Editing a minibinder against a cyclophilin TM1367-like protein

The surface this binder covers lies on a cyclophilin TM1367-like domain-containing protein from Rhodospirillales. Strands form part of the site and present a tryptophan, a tyrosine, a glutamine and an arginine. The loops around them add prolines, alanines, a cysteine and several glutamates. The binder is a helical miniprotein of 80 residues.

Target sequence, which may be one domain of the full protein: MPKVKISVGRVALHVDLLDTPTAQAILAAVPFDSRATTWPGEVYFQAPVRAPLEGDALEVVQSGEIVFRSEGESIIIGYGPTPCSEGSEIRLAARANLWGRTSDDLTALSAVEAGDLVRVEAFDPA

Starting binder sequence: RLSIEEREKRIFNNPEIRRKFRKRLRKGLDRLVKKGKLTKKEAEEEEKIVLEYSLDQGVATNSVEYGLEVLDKIIKRLGK

Predicted complex (target, then binder):
């Protein structure tokens, strides 16, 4: 199972890729750098990836689900309620393709600030 | 494709775009205050926050229209 590492500021996440067209496009594009943007409950950043919206795209995610928004070509990591959420749900501004999962603790993402450096790269655990 | 910095200049830091967003935002928030969904003080606090969030979404997608759609979604959420 291929993995990528996403570094956002001081936070590092290990993402297991799903078998989806979006995941394959991201894997083909690594390594790349980007810059974080934030709003409550999520970190997002541009990726040099083109992938059409998939039929099973999500608007509400569970913690650890890593998605890609075709509009604006952005990877999104939701970790808590957003300005679009009702209650405790993690609701994105628009549907996005699920491409990966992490079991890492996402609460540290609350410390990420806009402009923080992002790096996405292939990860091969020993 | 334009860098994030170039999009920020064209959208986030553009006075005409900011005025368009602020006008739409104020109209929506004033309506919520009249309906008793927010106090005047809460609307003032939300105005600053929502303006920047929605402009950032416009930057991220390089789309003023998308940013305005996000703005509208947030206003609708605040009214529930």
């Amino acid at each position: 199972m291929p993995k990528v590492k996403i570094s956002v500021g001081r936070v590092a996440l290990h993402v297991d890729l799903l078998d989806t067209p979006t995941a394959q496009a991201i894997l083909a594009a690594v390594p790349f750098d980007s810059r974080a943007t934030t709003w409550p409950g999520e970190v997002y950043f541009q990726a040099p990836v083109r992938a059409p919206l998939e039929g099973d795209a999500l608007e509400v995610v569970q913690s650890g689900e890593i998605v890609f928004r075709s509009e604006g070509e952005s990877i999104i990591i939701g970790y808590g309620p957003t300005p679009c959420s009702e209650g405790s749900e993690i609701r994105l501004a628009a549907r996005a393709n699920l491409w990966g999962r992490t079991s890492d603790d996402l609460t540290a993402l609350s410390a990420v600030e806009a402009g923080d450096l992002v790096r996405v790269e292939a990860f091969d655990p020993a | 494709r334009l860098s994030i910095e170039e999009r920020e200049k064209r959208i986030f830091n553009n006075p005409e775009i900011r005025r368009k967003f602020r006008k739409r935002l104020r109209k929506g928030l004033d309506r919520l205050v009249k309906k008793g969904k927010l106090t005047k003080k809460e609307a003032e606090e939300e105005e600053k926050i929502v303006l920047e969030y929605s402009l950032d979404q416009g930057v991220a997608t390089n789309s003023v229209e998308y940013g305005l759609e996000v703005l509208d979604k947030i206003i609708k959420r605040l009214g529930k």

Every structure and outcome here is a computed view of the interface, and none comes from an experiment.

In the starting design, helices 3 and 4 make most of the contacts. On binder helix 3, Y53 rests against target W39, P40 and P83, while Q57 touches target W39 and hydrogen bonds to target Y44 and R69. Binder A60 meets target Y44, and binder T61 meets target R69 and E71. Along helix 4, binder Y66, V70, K73, I74 and R77 cover a stretch that runs from target E71 past W39 and A93 to the loop holding P83, C84 and S85. Near the ends of the binder, I4 lies against target Q46, and R1 and K80 form salt bridges with target E73 and E86, respectively.

Each variant makes one edit to the working design, meaning the best design so far, and is compared with it. Edits always refer to binder residues.

1. R77Y, on helix 4, is predicted to improve binding. The starting arginine lies against target C84 and S85 with no steady partner for its charge. Tyrosine keeps the C84 contact, leans on target R91 and hydrogen bonds to target E59, so it may make better use of the space in this pose. Helix 3 shifts as well: binder I49 picks up target P40, binder Y53 trades target P40 and P83 for Y44 and A93, and binder Q57 leaves target W39. The gain could come from the new ring, from this resettling, or from both. R77Y enters the working design.

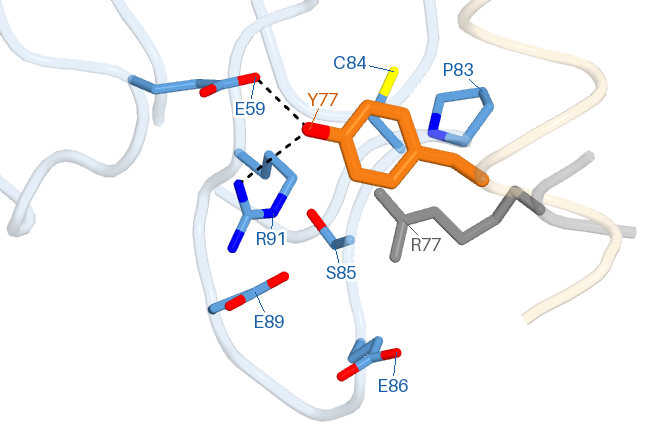
R77Y is shown with the old side chain in gray, the new one in orange, and target residues including E59, C84, S85 and R91 in blue. Dashes in these pictures mark polar contacts in a single prediction; the text counts only contacts that most of the models share.

2. I49E, on helix 3, ranks far worse. In the working design, the isoleucine sits against target W39 and P40, whose rings offer a largely nonpolar surface. Glutamate still reaches P40 but loses the tryptophan. The likely cost is both the missing hydrophobic contact and a carboxylate placed where nothing pairs with it. The working design keeps I49.

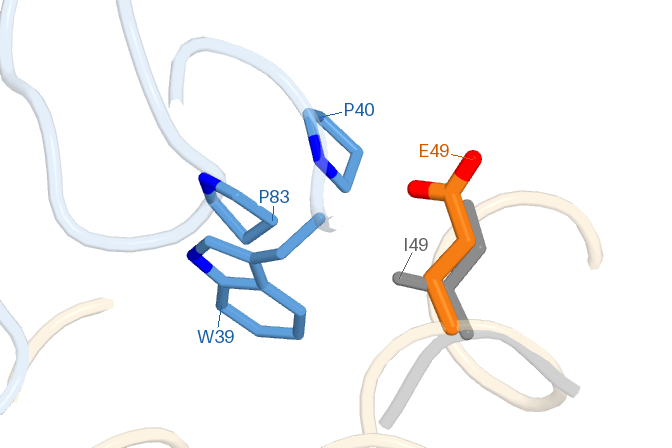
I49E is shown beside target W39, P40 and P83.

3. G58A, also on helix 3, gives a predicted gain. Neither glycine nor alanine makes a lasting contact with the target, so the contacts do not explain the result. One plausible reason lies within the binder. Glycine leaves the backbone flexible, whereas alanine favors a helix and could steady the turn that carries the neighboring Q57. G58A is carried forward alongside R77Y.

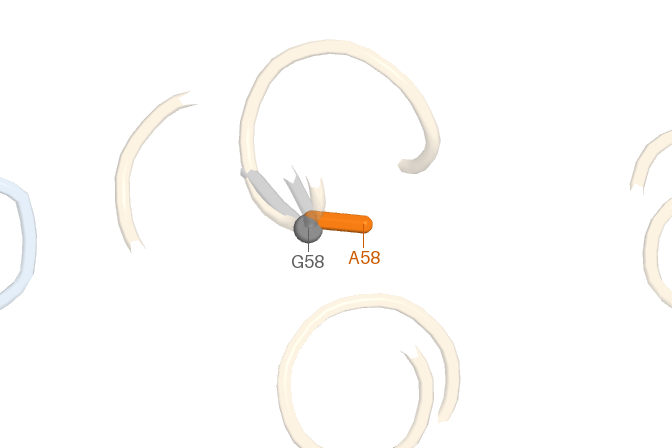
G58A is shown with no target residue near enough to be drawn.

4. Y66W, on helix 4, is predicted to destabilize the complex severely. Tyrosine lies against target E71, and tryptophan does the same, so no lost contact accounts for so large a drop. The bulkier indole may fit less comfortably, or the tyrosine hydroxyl may matter in a way the contacts do not reveal. Exchanging one aromatic residue for another is not always a mild change. Y66 stays.

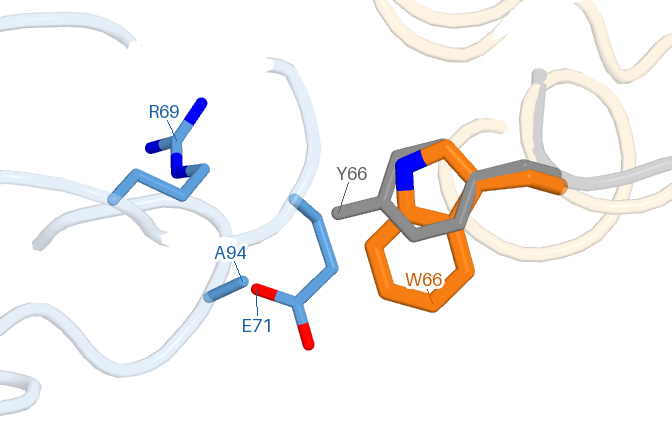
Y66W is shown with target R69, E71 and A94.

5. Y77T brings a large predicted loss. The tyrosine on helix 4 hydrogen bonds to target E59 and touches target C84 and R91, but threonine retains only C84. Both side chains carry a hydroxyl, yet threonine holds it close to the backbone, apparently too far from E59. This suggests that position 77 needs reach, and threonine's lower preference for helices may add to the cost. The working design continues with Y77.

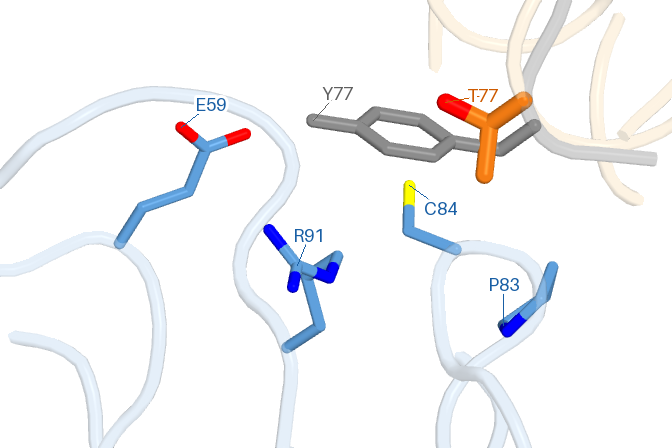
Y77T is shown among target E59, P83, C84 and R91.

6. With Q57D, on helix 3, the design is predicted to bind far more weakly. Glutamine hydrogen bonds to target R69, and an aspartate might seem a natural partner for that positive charge. However, the variant cannot be placed on the target with confidence, so there are no reliable new contacts to read. Aspartate is shorter and lacks the amide's hydrogen bond donor, which suggests that length and bonding geometry count for more here than an opposite charge. Q57 is retained.

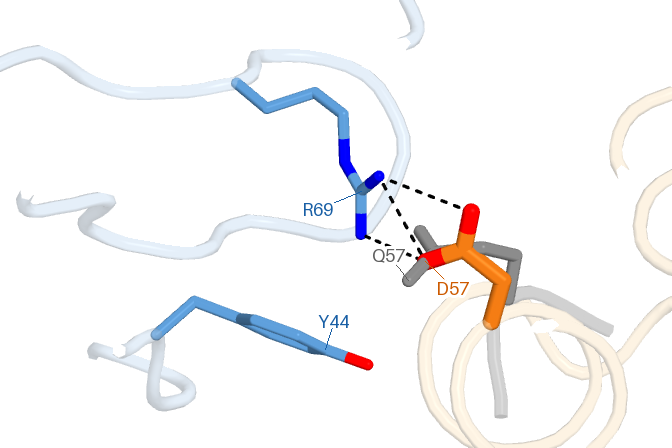
Q57D is shown next to target Y44 and R69.

7. Y77R, which restores the starting residue, ranks better. The tyrosine's hydrogen bond to target E59 goes, while the contacts with target C84 and R91 remain. Arginine now also hydrogen bonds to the C84 backbone and forms salt bridges with target E86 and E89, which presumably outweigh its closeness to the like charge of R91. It made none of these polar bonds in the starting design. Since this variant differs from the start only by G58A, that edit may favor a pose in which the arginine reaches the acidic loop, although variation between predictions could also contribute. A residue's value can depend on its background. The working design takes back R77 and keeps A58.

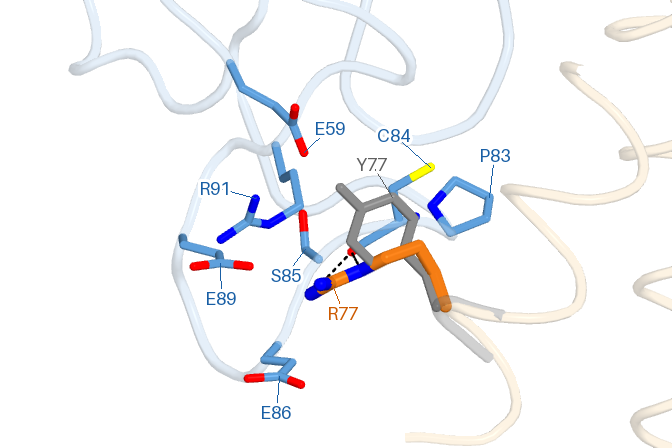
Y77R is shown with target residues including E59, C84, E86, E89 and R91.

8. I4L, on helix 1, leaves the ranking about the same. Isoleucine rests against target Q46, whereas leucine only grazes it. The two side chains have the same size and similar hydrophobicity, and differ in where they branch. That likeness seems sufficient even though the contact loosens. With no clear gain, the working design keeps I4.

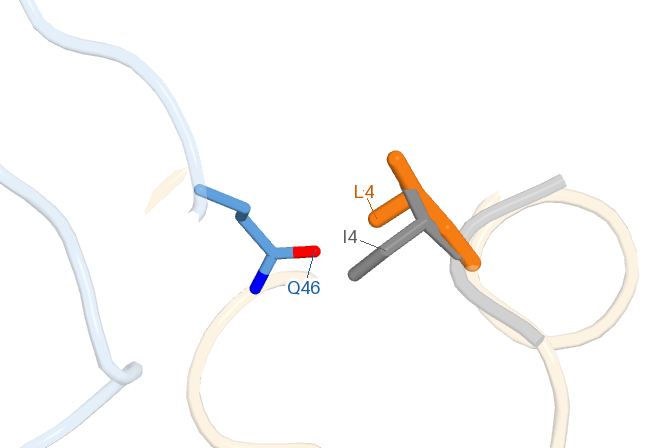
I4L is shown beside target Q46.

9. R1A, in the loop at the start of the binder, is predicted to impair binding. In the working design, the arginine sits near target R50, a pairing of positive charges that looks unfavorable. Alanine removes it and makes no regular contact of its own, so the contacts leave the loss unexplained. The arginine paired with target E73 in the starting design, and it may offer a general attraction to this glutamate-rich surface or help the binder's own structure. R1 remains.

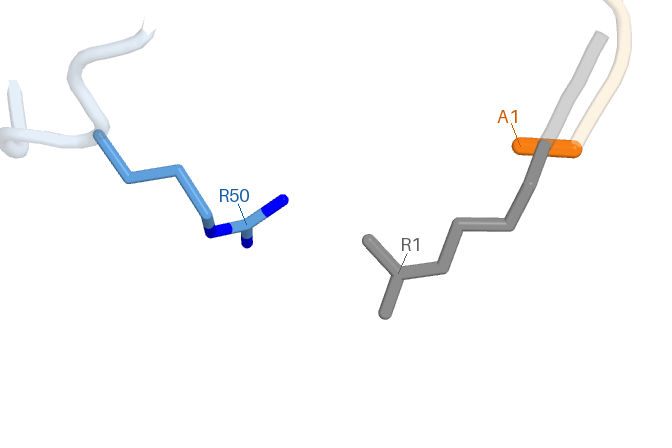
R1A is shown near target R50.

10. For I4N, the outcome is a large predicted loss. Isoleucine's contact with target Q46 dwindles to a light brush with asparagine. Leucine loosened the same contact without a penalty, so the more likely cause is the loss of nonpolar bulk, which may help hold helix 1 against the rest of the binder. Changes elsewhere fit that reading: binder Y53 loses its hydrogen bond to target R69, binder K73 no longer rests against target A93, and binder R1 moves away from target R50. The edit is dropped.

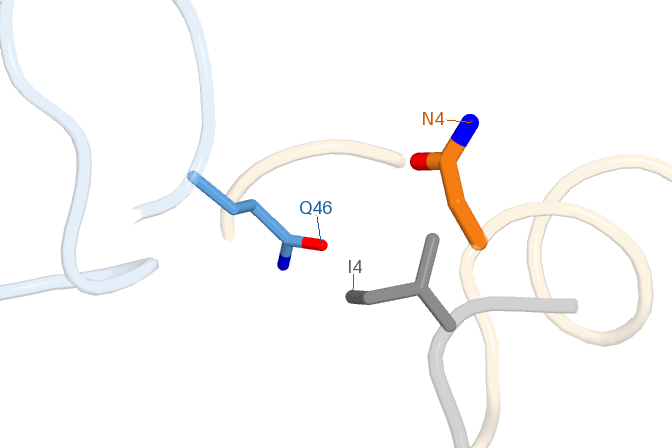
I4N is shown with target Q46.

11. A60K, on helix 3, is predicted to stabilize the complex. The small alanine touches target G72 in the working design, while the longer lysine lies along target Q46 on a strand. Nearby, binder D56 comes to rest against target Y44, and binder Q57 gains a hydrogen bond to the same tyrosine. The lysine forms no salt bridge, so the benefit plausibly comes from its long hydrocarbon stem and a closer seating of helix 3 around Y44. A60K joins G58A in the working design.

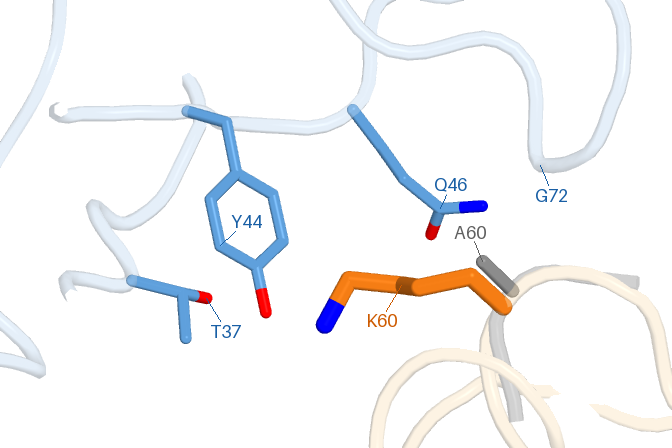
A60K is shown among target T37, Y44, Q46 and G72.

12. D56K, one turn back along helix 3, ranks far worse. The aspartate both touches target Y44 and hydrogen bonds to it, a role that suits a short carboxylate beside a tyrosine hydroxyl. With lysine, the prediction yields no dependable arrangement of the complex. Lysine is longer, cannot accept that hydrogen bond and adds a positive charge near binder K60, and any of these could be responsible. D56 stays in place.

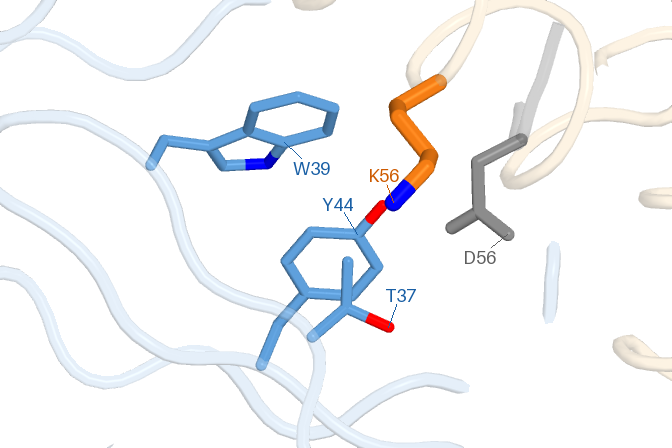
D56K is shown with target T37, W39 and Y44.

13. I74F, on helix 4, is predicted to impair binding greatly. Isoleucine makes a nonpolar contact with target W39. Phenylalanine could in principle pair its ring with the tryptophan, but the variant's position on the target is too uncertain to describe. A reasonable inference is that the space suits a compact, branched side chain and cannot take a larger, rigid ring. The working design keeps I74.

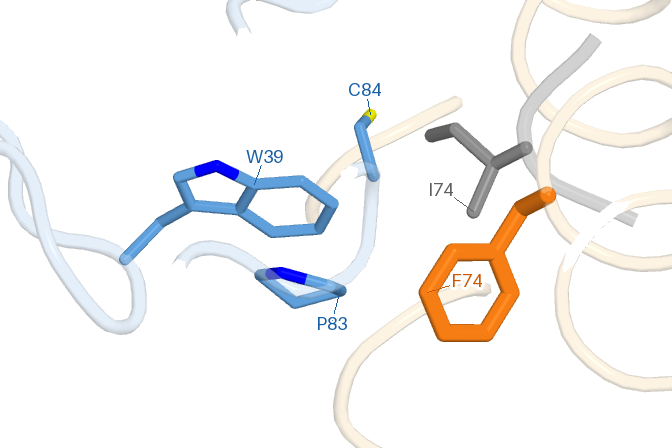
I74F is shown beside target W39, P83 and C84.

14. Y66N produces a large predicted loss. The tyrosine's contact with target E71 gives way to a hydrogen bond from asparagine to target R69, and helix 3 rearranges. Binder Y53 loses its own bond to R69 and its contact with target Y44, instead bonding to target E42 and touching target P83. Binder D56 stops resting against Y44, and binder E52 meets target W39. The new bonds apparently do not repay the disturbance around Y44 and R69. Since tryptophan also fared badly here, the position seems to favor tyrosine's particular size and shape. Y66 is kept.

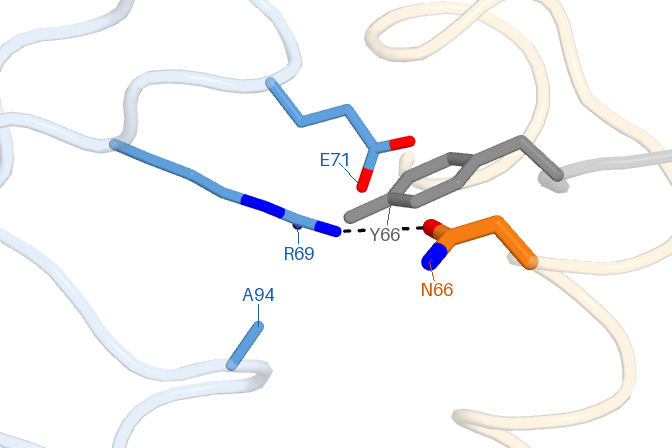
Y66N is shown near target R69, E71 and A94.

15. With K73L, on helix 4, the design is predicted to bind more weakly. Lysine uses its whole side chain here, lying against target A93, hydrogen bonding to that residue's backbone and forming a salt bridge with target E59. Leucine can make neither polar bond and only skims A93. Binder R77 turns toward E59, giving up target E86, E89 and its bond to the C84 backbone, while binder K60 gains a hydrogen bond to target T37. The lysine may therefore matter both for its own bonds and for leaving R77 free to engage the acidic loop. The edit is not carried forward.

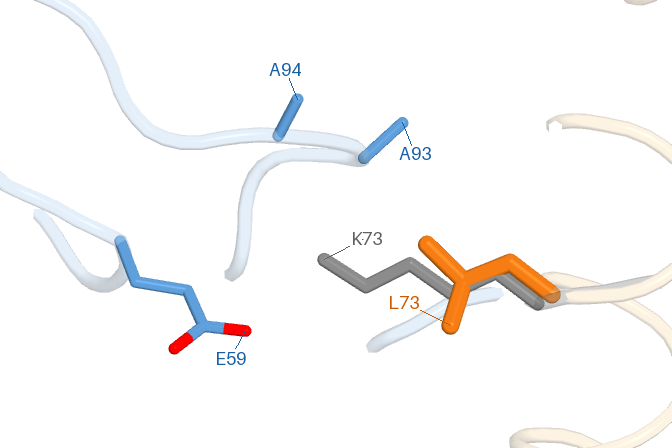
K73L is shown with target E59, A93 and A94.

16. Q57K is predicted to destabilize the complex sharply. In the working design, this helix 3 glutamine hydrogen bonds to target Y44 and R69. The lysine variant settles into no trustworthy pose, so its contacts are unknown. A positive charge would be expected to repel R69 and could not accept a hydrogen bond from it. Together with Q57D, this points to a preference for a neutral amide of glutamine's length. Q57 stays.

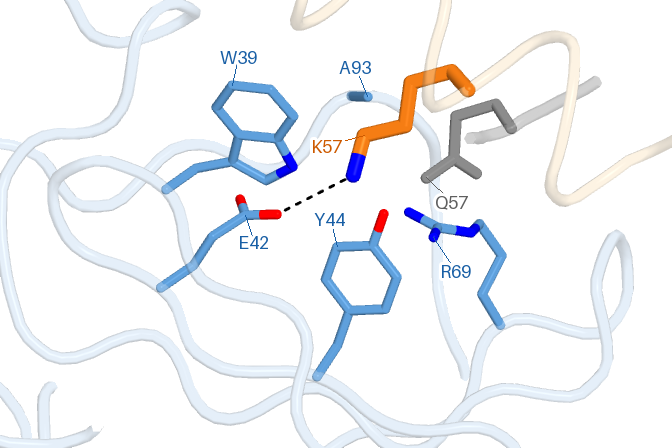
Q57K is shown among target W39, E42, Y44, R69 and A93.

17. R1I ranks far worse. Like alanine, isoleucine removes the positive charge near target R50 and finds no stable partner on the target. Again the contacts do not account for the loss. Both nonpolar replacements fall behind, which suggests that a long, charged side chain suits this end of the binder, though the reason is uncertain. The working design keeps R1.

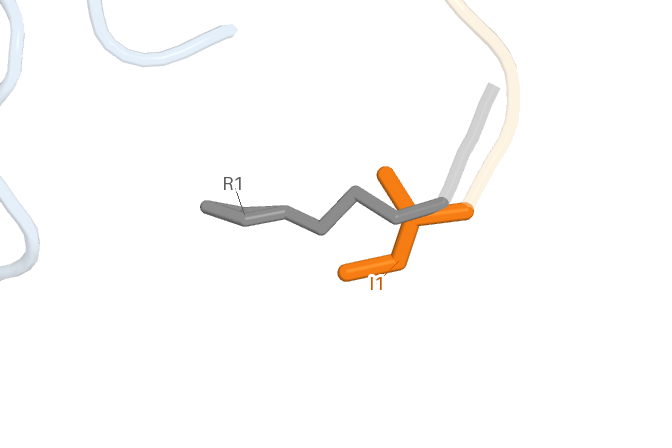
R1I is shown with the old binder laid onto the new pose and no target residue close enough to be drawn.

The best design overall is the one from variant 11. It differs from the start by G58A and A60K, with position 77 having passed through tyrosine and returned to arginine. It ranks far better than the starting design, and its interface is predicted with confidence.

Final binder sequence: RLSIEEREKRIFNNPEIRRKFRKRLRKGLDRLVKKGKLTKKEAEEEEKIVLEYSLDQAVKTNSVEYGLEVLDKIIKRLGK

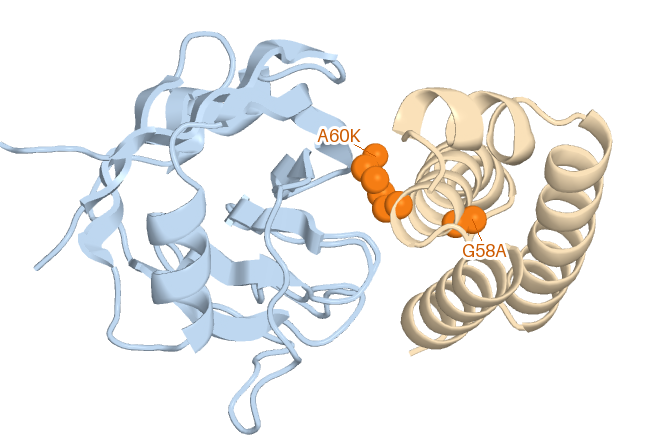
The whole final complex is shown with the target in pale blue, the binder in pale orange and the side chains that differ from the start as orange spheres.

Against this target, the predictions favor a binder that covers W39 with closely fitting nonpolar side chains and offers hydrogen bonds to Y44 and R69. Binder I49, Y53 and I74 surround the tryptophan, and Y53 also touches Y44 and bonds to R69. A short acid at binder position 56 and a glutamine at 57 complete the polar network. Along the same helix, alanine is favored over glycine at 58, probably for helix stability, and lysine over alanine at 60, where it reaches target Q46.

On helix 4, the predictions favor tyrosine at 66 against target E71, and long, positive side chains facing the acidic loops. Binder K73 serves target E59 and A93, while binder R77, with A58 present, serves target C84, E86 and E89. Near the binder's N terminus, they favor arginine at 1 and a branched nonpolar residue, isoleucine or leucine, at 4.

The predictions argue against an acid at binder position 49, a charge reversal at 56, and either aspartate or lysine at 57. They also disfavor extra aromatic bulk at 66 or 74, short polar side chains at 4, 66 or 77, and nonpolar replacements at 1 or 73.